# Fitting a nanobody to an archaeal DUF4258 protein

The surface this nanobody covers is a patch of strands and loops, with aromatic and aliphatic side chains set among charged ones. It belongs to a DUF4258 domain-containing protein from a Methanophagales archaeon.

Target: MLTETIVDRFNREIRFTRERWDYIVSKRPIMSEYKNQFIDTIKEPELIKTSVYDPEVVLYYKHFKNILGGKYMVTVIKMNTDRFVLTGYISDRIKEGDVIWRKD

Starting nanobody: QVQLVESGGGLVQAGDSLRLSCAASGRTDSVYLMGWFRQAPGKERERVASINLFDGSTDYADSVKGRFTISRDNAKRTLYLQMNTLKPEDTAVYYCAARALSGRYYWGQGTQVTVSS

The two are predicted to dock like this:
Amino acid sequence: MLTETIVDRFNREIRFTRERWDYIVSKRPIMSEYKNQFIDTIKEPELIKTSVYDPEVVLYYKHFKNILGGKYMVTVIKMNTDRFVLTGYISDRIKEGDVIWRKD
Amino acid sequence: QVQLVESGGGLVQAGDSLRLSCAASGRTDSVYLMGWFRQAPGKERERVASINLFDGSTDYADSVKGRFTISRDNAKRTLYLQMNTLKPEDTAVYYCAARALSGRYYWGQGTQVTVSS
């Protein structure tokens, strides 16, 4: 069951709807296999960076050994007055941007 | 689109304490880092203290560690600098600063702190 809101480790409520998840999967079908990792990346990220393309967007990153032999889950969150999941994807690299927060 | 207004500066004697306040307004939800900087006459502006608004972690210049404490009240959108055991070397204009997700800095007008011996 897709929740309307996920609380991240900073106690920030991030809106994440079933419609949004269905859109992400429609664009990138492989994501349907890793919904738990997607949610986990919001809850327990390892790295958060700014976007070089949108001044209101941040990227949450977490590495998973069980995603295609070891890839990052990337959750893209719009951080304006309403915090919400914009999109997500799997990547073997970390994009440019300023580091907002890093685990450890 | 972030406005910062400092208050709490003044003239004090060495050893005294002061508490600076910085009221933040506007699009403060785009801010991830806030801090205090200071500038003495004829010197470059230097970082005094900062706080990361994601995890609350703080960082201090060596010259103020153990004497100054940065904190925030999210409900009031106010940043504080508690300055204890003030020294004449702390004399400066103190500026509140905020860094947005865009990388842009926003600055307050500054508040004068003067510490006499």
């Amino acid at each position: 069951m897709l929740t309307e809101t996920i609380v991240d480790r900073f106690n920030r409520e991030i809106r994440f709807t079933r419609e949004r998840w269905d859109y992400i999967v429609s664009k990138r079908p492989i994501m349907s296999e890793y919904k738990n990792q997607f949610i986990d990346t919001i809850k327990e990220p390892e790295l958060i960076k700014t976007s070089v393309y949108d001044p209101e967007v941040v990227l949450y990153y977490k590495h998973f050994k069980n995603i295609l032999g070891g890839k990052y889950m990337v959750t893209v969150i719009k951080m304006n007055t309403d915090r919400f999941v914009l999109t997500g994807y799997i990547s073997d690299r970390i994009k440019e941007g300023d580091v907002i927060w890093r685990k450890d | 689109q972030v406005q910062l207004v400092e208050s709490g500066g003044g003239l004090v004697q060495a050893g005294d304490s002061l508490r600076l306040s910085c009221a933040a307004s506007g699009r403060t939800d785009s801010v991830y880092l806030m801090g205090w900087f200071r500038q003495a006459p004829g010197k470059e502006r230097e970082r005094v203290a900062s706080i990361n608004l994601f995890d609350g972690s703080t960082d201090y210049a060596d010259s103020v560690k153990g004497r100054f404490t940065i904190s925030r009240d999210n409900a009031k959108r106010t940043l504080y600098l508690q300055m204890n055991t003030l020294k004449p070397e702390d004399t400066a204009v103190y500026y509140c600063a905020a860094r947005a997700l865009s990388g842009r800095y926003y600055w307050g007008q500054g508040t004068q702190v003067t510490v006499s011996s």

Numbering runs sequentially along each chain, without an antibody scheme. Every structure, and every gain or loss in binding, is a computational estimate rather than a measurement. Each mutant is built on and compared with the best design so far, called the template.

## The contact loops CDR1, CDR2 and CDR3

The first mutation is serine 102 to aspartate in CDR3, where the serine grazes the target's Pro55. Think of it as a predicted downgrade to binding. No reliable bound structure emerges to explain why, and the starting design remains the template.

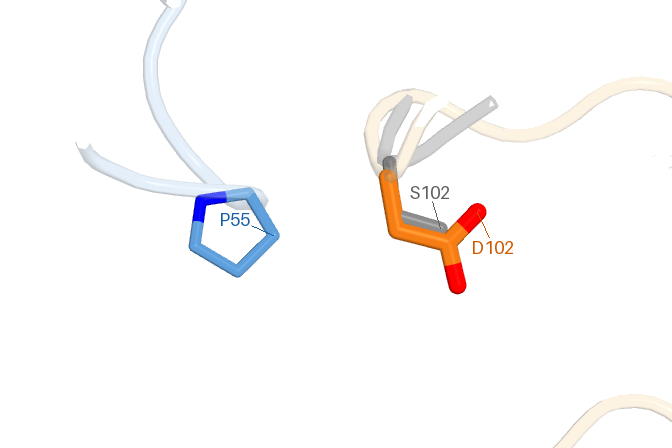
Serine 102 to aspartate beside target Pro55, with the old side chain gray, the new one orange and the target blue. Here and below, any dashes link polar atoms that lie close in one sampled model; some don't hold up in repeat predictions, and the text doesn't count them.

Next, tyrosine 32 to leucine comes with aspartate 55 to threonine. The tyrosine rests on target Ile100, while the aspartate lies against target Phe10 and Trp101 and hydrogen-bonds to the latter. On a quick pass, the pair seems to hurt predicted binding badly. The mutant cannot be placed with confidence, and either mutation could be responsible.

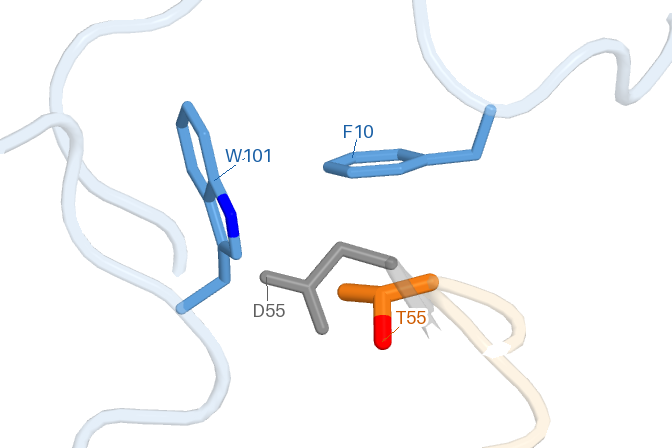
Aspartate 55 to threonine beside target Phe10 and Trp101.

Phenylalanine 54 to glycine changes a CDR2 residue nestled among target Phe10, Arg12, Ile48 and Ile100. If you make this mutation, predicted binding goes down sharply. No dependable pose remains, probably because glycine has no side chain to fill the ring's largely hydrophobic site.

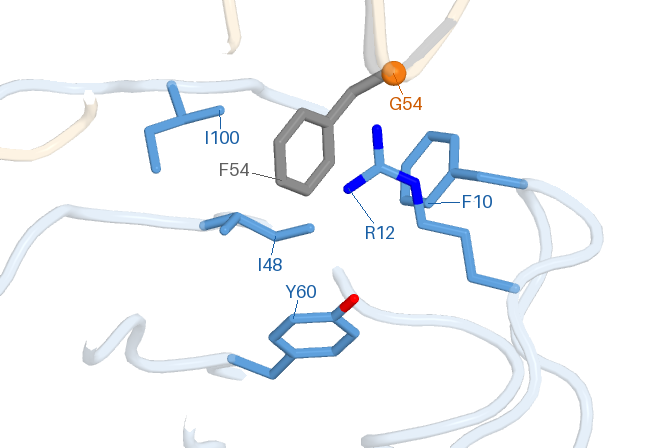
Phenylalanine 54 to glycine, overlaid on the template's pose, among target Phe10, Arg12, Ile48, Tyr60 and Ile100.

## Around target Asn80, Asp98 and Ile100

In CDR1, aspartate 29 to asparagine is paired with valine 31 to threonine. The aspartate touches target Thr81 and hydrogen-bonds to its backbone; the valine has no lasting contact. This form is predicted to grip the target more tightly, and it becomes the template. Binder Asn29 shifts the packing and hydrogen bond to target Asn80, Thr31 stays unengaged, and binder Leu101 reaches target Thr50. A neutral amide may suit a target loop carrying Asp82, though neither mutation is tested alone.

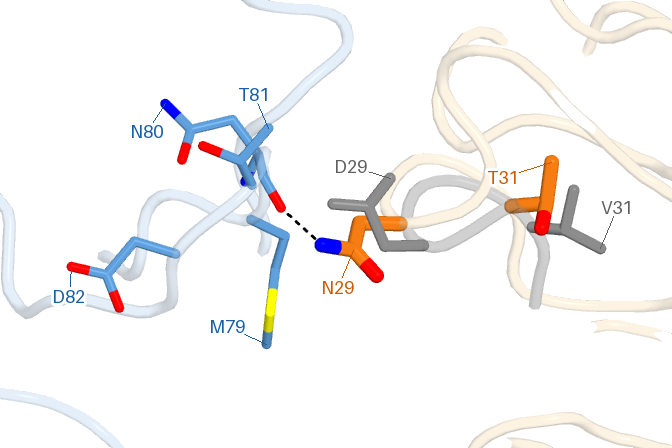
Aspartate 29 to asparagine and valine 31 to threonine, with target Met79, Asn80, Thr81 and Asp82.

Tyrosine 32 to leucine returns, now with alanine 100 to glycine. The tyrosine sits on target Ile100, and the alanine has no regular partner. Compared with the template, the pair produces far looser computed binding. The pose is uncertain, but both Leu32 mutants fare poorly, suggesting that leucine cannot stand in for tyrosine.

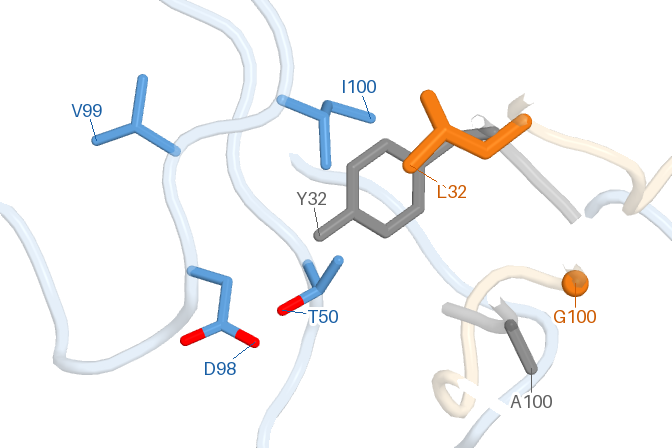
Tyrosine 32 to leucine and alanine 100 to glycine, with target Thr50, Asp98, Val99 and Ile100.

Arginine 99 to lysine and glycine 103 to arginine both face target Asp98, which forms a salt bridge with the old arginine and just brushes the glycine. Think of this pair as a predicted upgrade, and both carry forward. Lys99 keeps the bridge, while Arg103 lies against the same aspartate and bridges to it too. Target Thr50 now meets binder Tyr32 instead of Leu101. Extra positive charge beside an acid plausibly contributes.

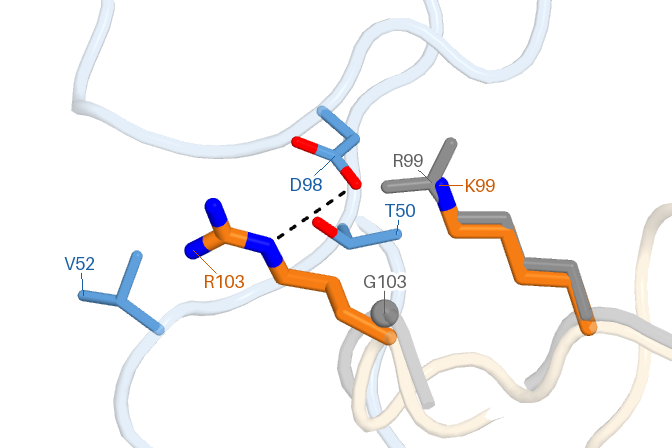
Glycine 103 to arginine and arginine 99 to lysine, with target Thr50, Val52 and Asp98.

Tyrosine 32 to phenylalanine is combined with asparagine 52 to tryptophan. The tyrosine touches target Thr50 and Ile100, and the asparagine hydrogen-bonds to that isoleucine's backbone. At a glance, these mutations seem to hurt modelled binding severely. No trustworthy pose results. A bulky indole may not fit where the small amide did, although the missing hydroxyl could also matter.

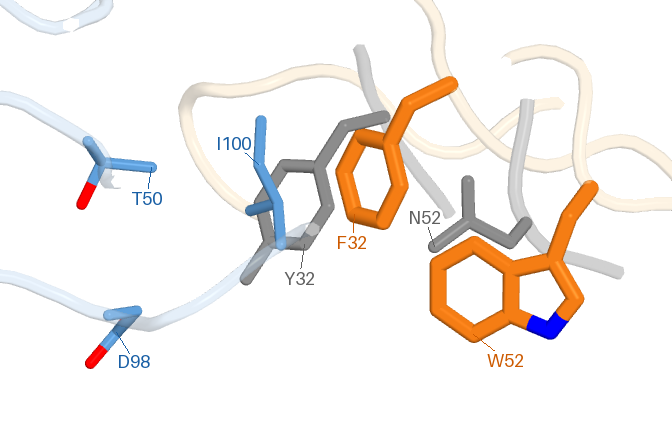
Tyrosine 32 to phenylalanine and asparagine 52 to tryptophan, with target Thr50, Asp98 and Ile100.

## The target's Pro55 loop and Phe10 patch

Serine 102 to aspartate reappears alongside tyrosine 105 to tryptophan. The serine now rests on target Pro55, while the tyrosine has no stable contact. If you make both mutations, predicted binding goes up, giving a new template. Asp102 stays on the proline and Trp105 finds no steady partner. Binder Arg103 gains target Thr50 but loses its salt bridge to Asp98. These contacts do not explain the gain; the contrast with the first mutant may reflect the tryptophan or the changed template.

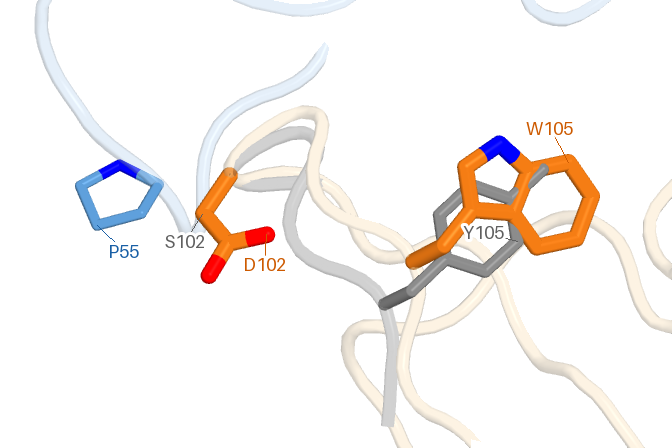
Serine 102 to aspartate and tyrosine 105 to tryptophan, with target Pro55.

In CDR2, leucine 53 to phenylalanine accompanies aspartate 55 to valine. The leucine's backbone hydrogen-bonds to target Arg12, and the aspartate meets target Phe10 and Trp101. This form is expected to grip far less tightly. Val55 keeps the packing but cannot hydrogen-bond to the tryptophan, and Phe53 only skims the arginine. Binder Phe54 takes over the backbone bond and trades target Phe10 for Val58, while binder Asn29 loses its bond to target Asn80. Hydrophobic contact apparently cannot make up for the disturbed polar pairings.

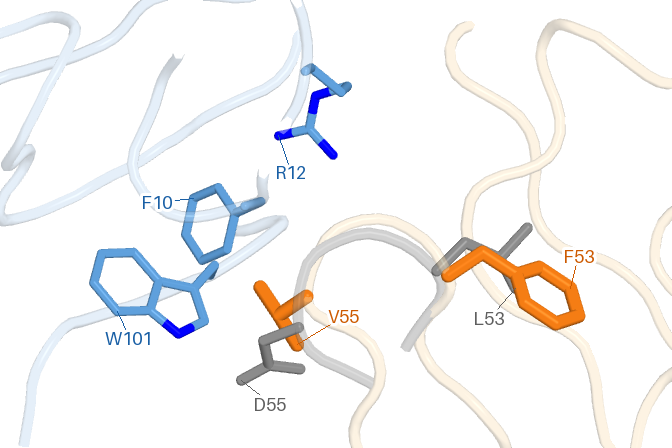
Aspartate 55 to valine and leucine 53 to phenylalanine, with target Phe10, Arg12 and Trp101.

Arginine 27 to methionine alters a CDR1 residue that forms a salt bridge with target Glu56. Against the template, it produces tighter predicted binding and is kept. Met27 makes no persistent contact, but binder Asn29 adds packing on target Met79, a backbone-to-backbone hydrogen bond with Asn80 and a hydrogen bond to Arg83. Releasing the bridge may let CDR1 settle more closely there.

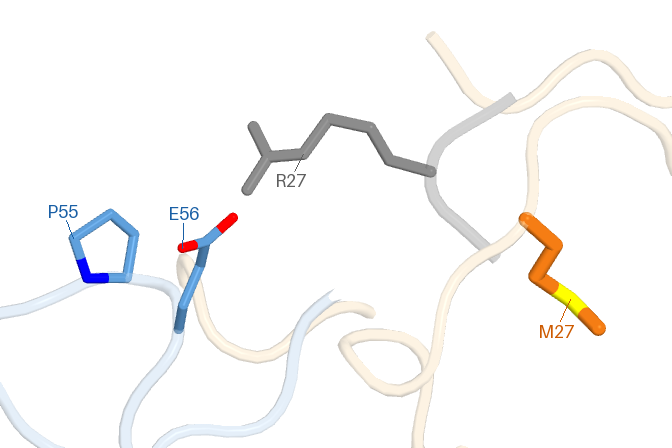
Arginine 27 to methionine, with target Pro55 and Glu56.

## CDR3 and its neighbors over target Thr50 and Val58

Asparagine 29 to serine is joined by leucine 101 to methionine. The asparagine engages target Met79, Asn80 and Arg83, and the leucine covers target Glu56 and Val58. Think of this as a large predicted downgrade. Ser29 retains only a hydrogen bond to the Asn80 backbone, and Met101 lies on target Val58, Met79 and Ile100. Binder Ser30 and Asp102 lose their bonds to the target backbone. Serine is probably too short for asparagine's network, though methionine may share the blame.

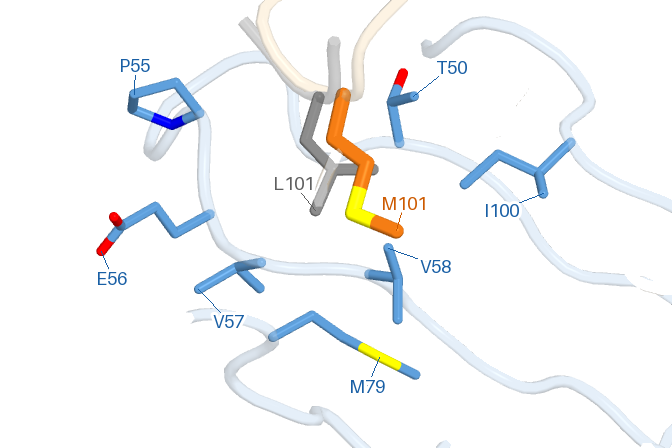
Leucine 101 to methionine among target residues including Glu56, Val58, Met79 and Ile100.

Tyrosine 32 to phenylalanine now comes with arginine 103 to glutamate. The tyrosine contacts target Thr50 and Ile100; the arginine spans target Thr50, Val52 and Asp98. In brief, the pair seems to hurt computed binding greatly. Phe32 keeps only the isoleucine. Glu103 hydrogen-bonds to target Thr50 and the Asp98 backbone, but puts negative charge near that aspartate, which likely repels it.

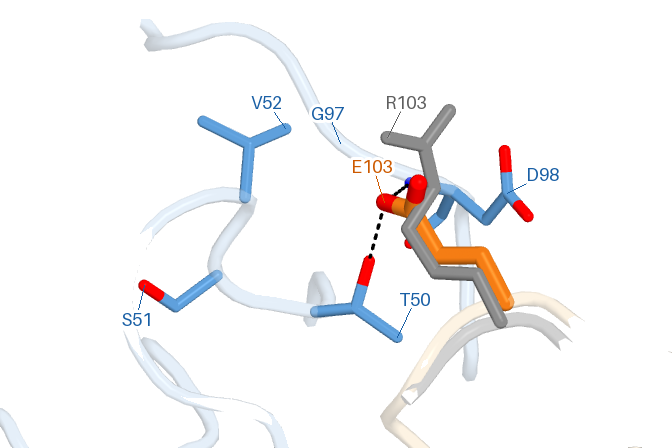
Arginine 103 to glutamate near target Thr50, Val52 and Asp98.

Leucine 101 to valine and arginine 103 to asparagine change the residues covering target Glu56 and Val58, and target Thr50, Val52 and Asp98, respectively. If you make both, expected binding falls steeply. Val101 keeps the leucine's partners and adds target Thr50, while Asn103 only hydrogen-bonds to that threonine. Some CDR1 contacts also disappear. Asparagine may lack the reach and charge this site favors.

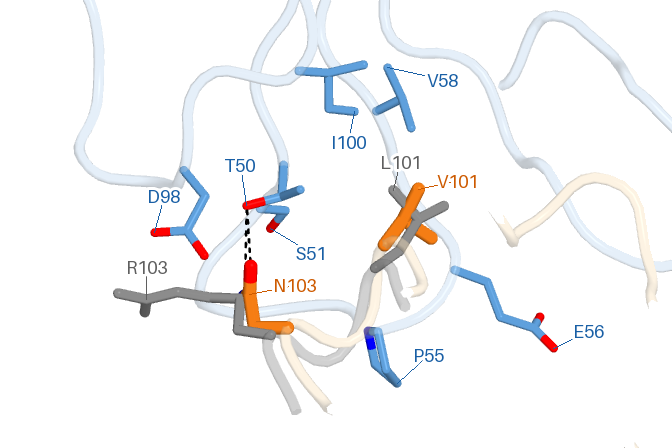
Leucine 101 to valine and arginine 103 to asparagine, near target Thr50, Glu56, Val58 and Asp98.

Aspartate 55 to phenylalanine is paired with leucine 101 to histidine. The aspartate adjoins target Phe10 and Trp101, and the leucine target Glu56 and Val58. This form is predicted to hold the target far more weakly. Its placement is unreliable, but a lost hydrogen bond and a polar ring beside a valine are both plausible costs.

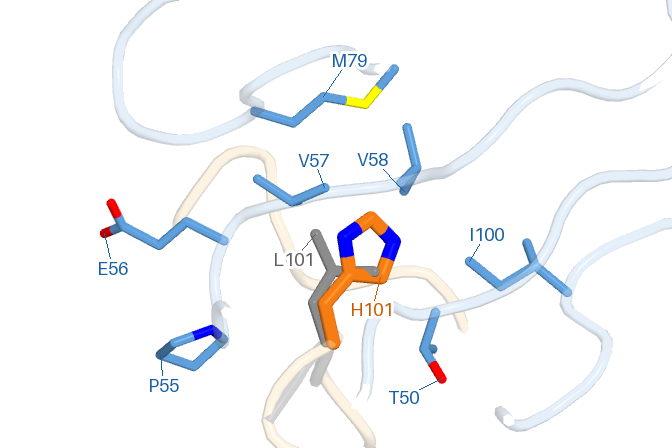
Leucine 101 to histidine, overlaid on the template's pose, near target Glu56, Val58, Met79 and Ile100.

Phenylalanine 54 to tyrosine arrives with arginine 103 to leucine. The ring now touches target Phe10, Arg12, Ile48, Tyr60, Met79 and Ile100, and the arginine target Thr50, Val52 and Asp98. Relative to the template, the pair produces much looser modelled binding. With no credible pose, we can only suspect a buried hydroxyl, the missing charge or both.

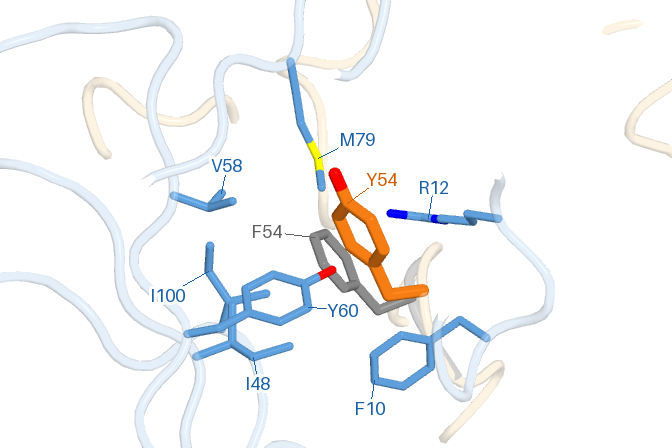
Phenylalanine 54 to tyrosine, overlaid on the template's pose, near target Phe10, Ile48, Tyr60 and Ile100.

Aspartate 102 to glutamine changes a residue that leans on target Pro55 and shares a backbone-to-backbone hydrogen bond with it. Think of it as a major downgrade in predicted binding. Gln102 touches the proline without that bond. Binder Ser30 loses its bond to target Met79, and binder Tyr32 and Arg103 leave target Thr50, suggesting that the effect spreads across the loops.

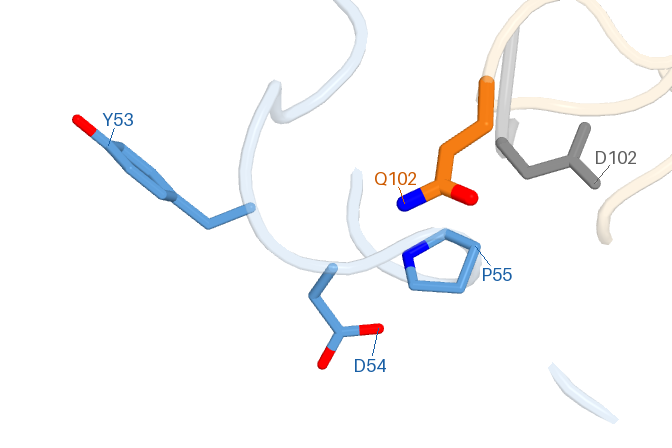
Aspartate 102 to glutamine, with target Tyr53, Asp54 and Pro55.

Tyrosine 32 to phenylalanine is then paired with arginine 103 to glycine. Both old residues touch target Thr50, with the tyrosine also on Ile100 and the arginine on Val52 and Asp98. On a quick reading, the pair seems to hurt predicted binding heavily. Phe32 again keeps only the isoleucine, and Gly103 scarcely reaches the aspartate. Lost packing around the threonine is a likely contributor.

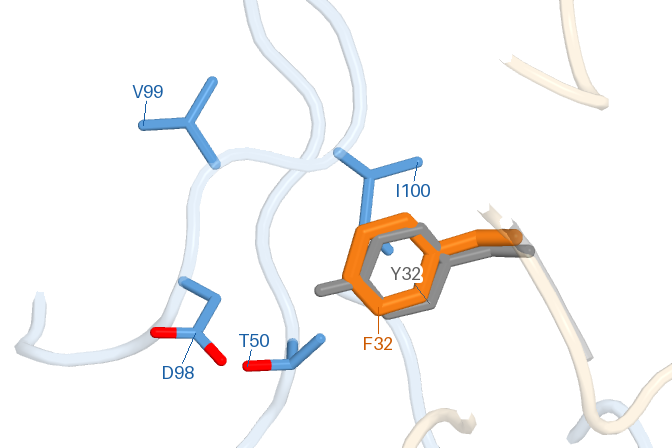
Tyrosine 32 to phenylalanine, with target Thr50, Asp98, Val99 and Ile100.

## The whole interface

The best design is the template that gained Met27, and it also carries Asn29, Thr31, Lys99, Asp102, Arg103 and Trp105. It is predicted to bind far better than the start, with a confidently modelled interface.

Final nanobody: QVQLVESGGGLVQAGDSLRLSCAASGMTNSTYLMGWFRQAPGKERERVASINLFDGSTDYADSVKGRFTISRDNAKRTLYLQMNTLKPEDTAVYYCAAKALDRRWYWGQGTQVTVSS

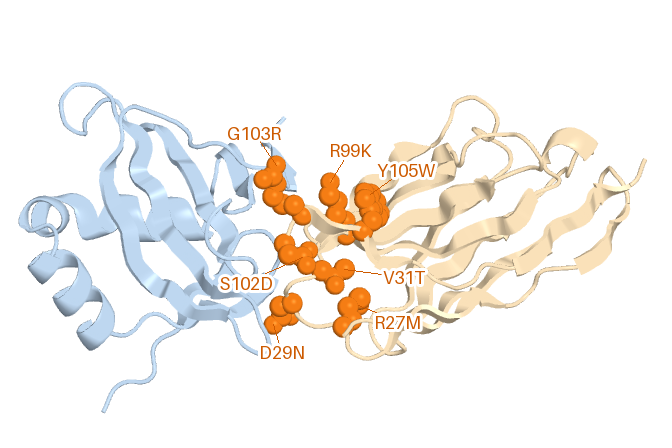
The final complex, with the target pale blue, the binder pale orange and side chains that differ from the start as orange spheres.

In CDR2, the predictions favor Phe54 in the hydrophobic site around target Ile48 and Ile100. Small polar residues flank it, with Asn52 bonding to the target backbone and Asp55 to target Trp101. In CDR1, they favor the amide of Asn29 against the target's Asn80 loop and Tyr32 over target Thr50 and Ile100, while a salt bridge from position 27 is dispensable. In CDR3, they favor Leu101 on target Val58, long positive side chains at 99 and 103 near target Asp98 and, in this background, Asp102 beside target Pro55.

The predictions argue most directly against glycine at binder position 54 and glutamine at 102. On the weaker evidence of paired mutations, they also discourage replacing the binder's Tyr32, Asp55 or Leu101, enlarging Asn52, shortening Asn29, or making position 103 neutral or acidic.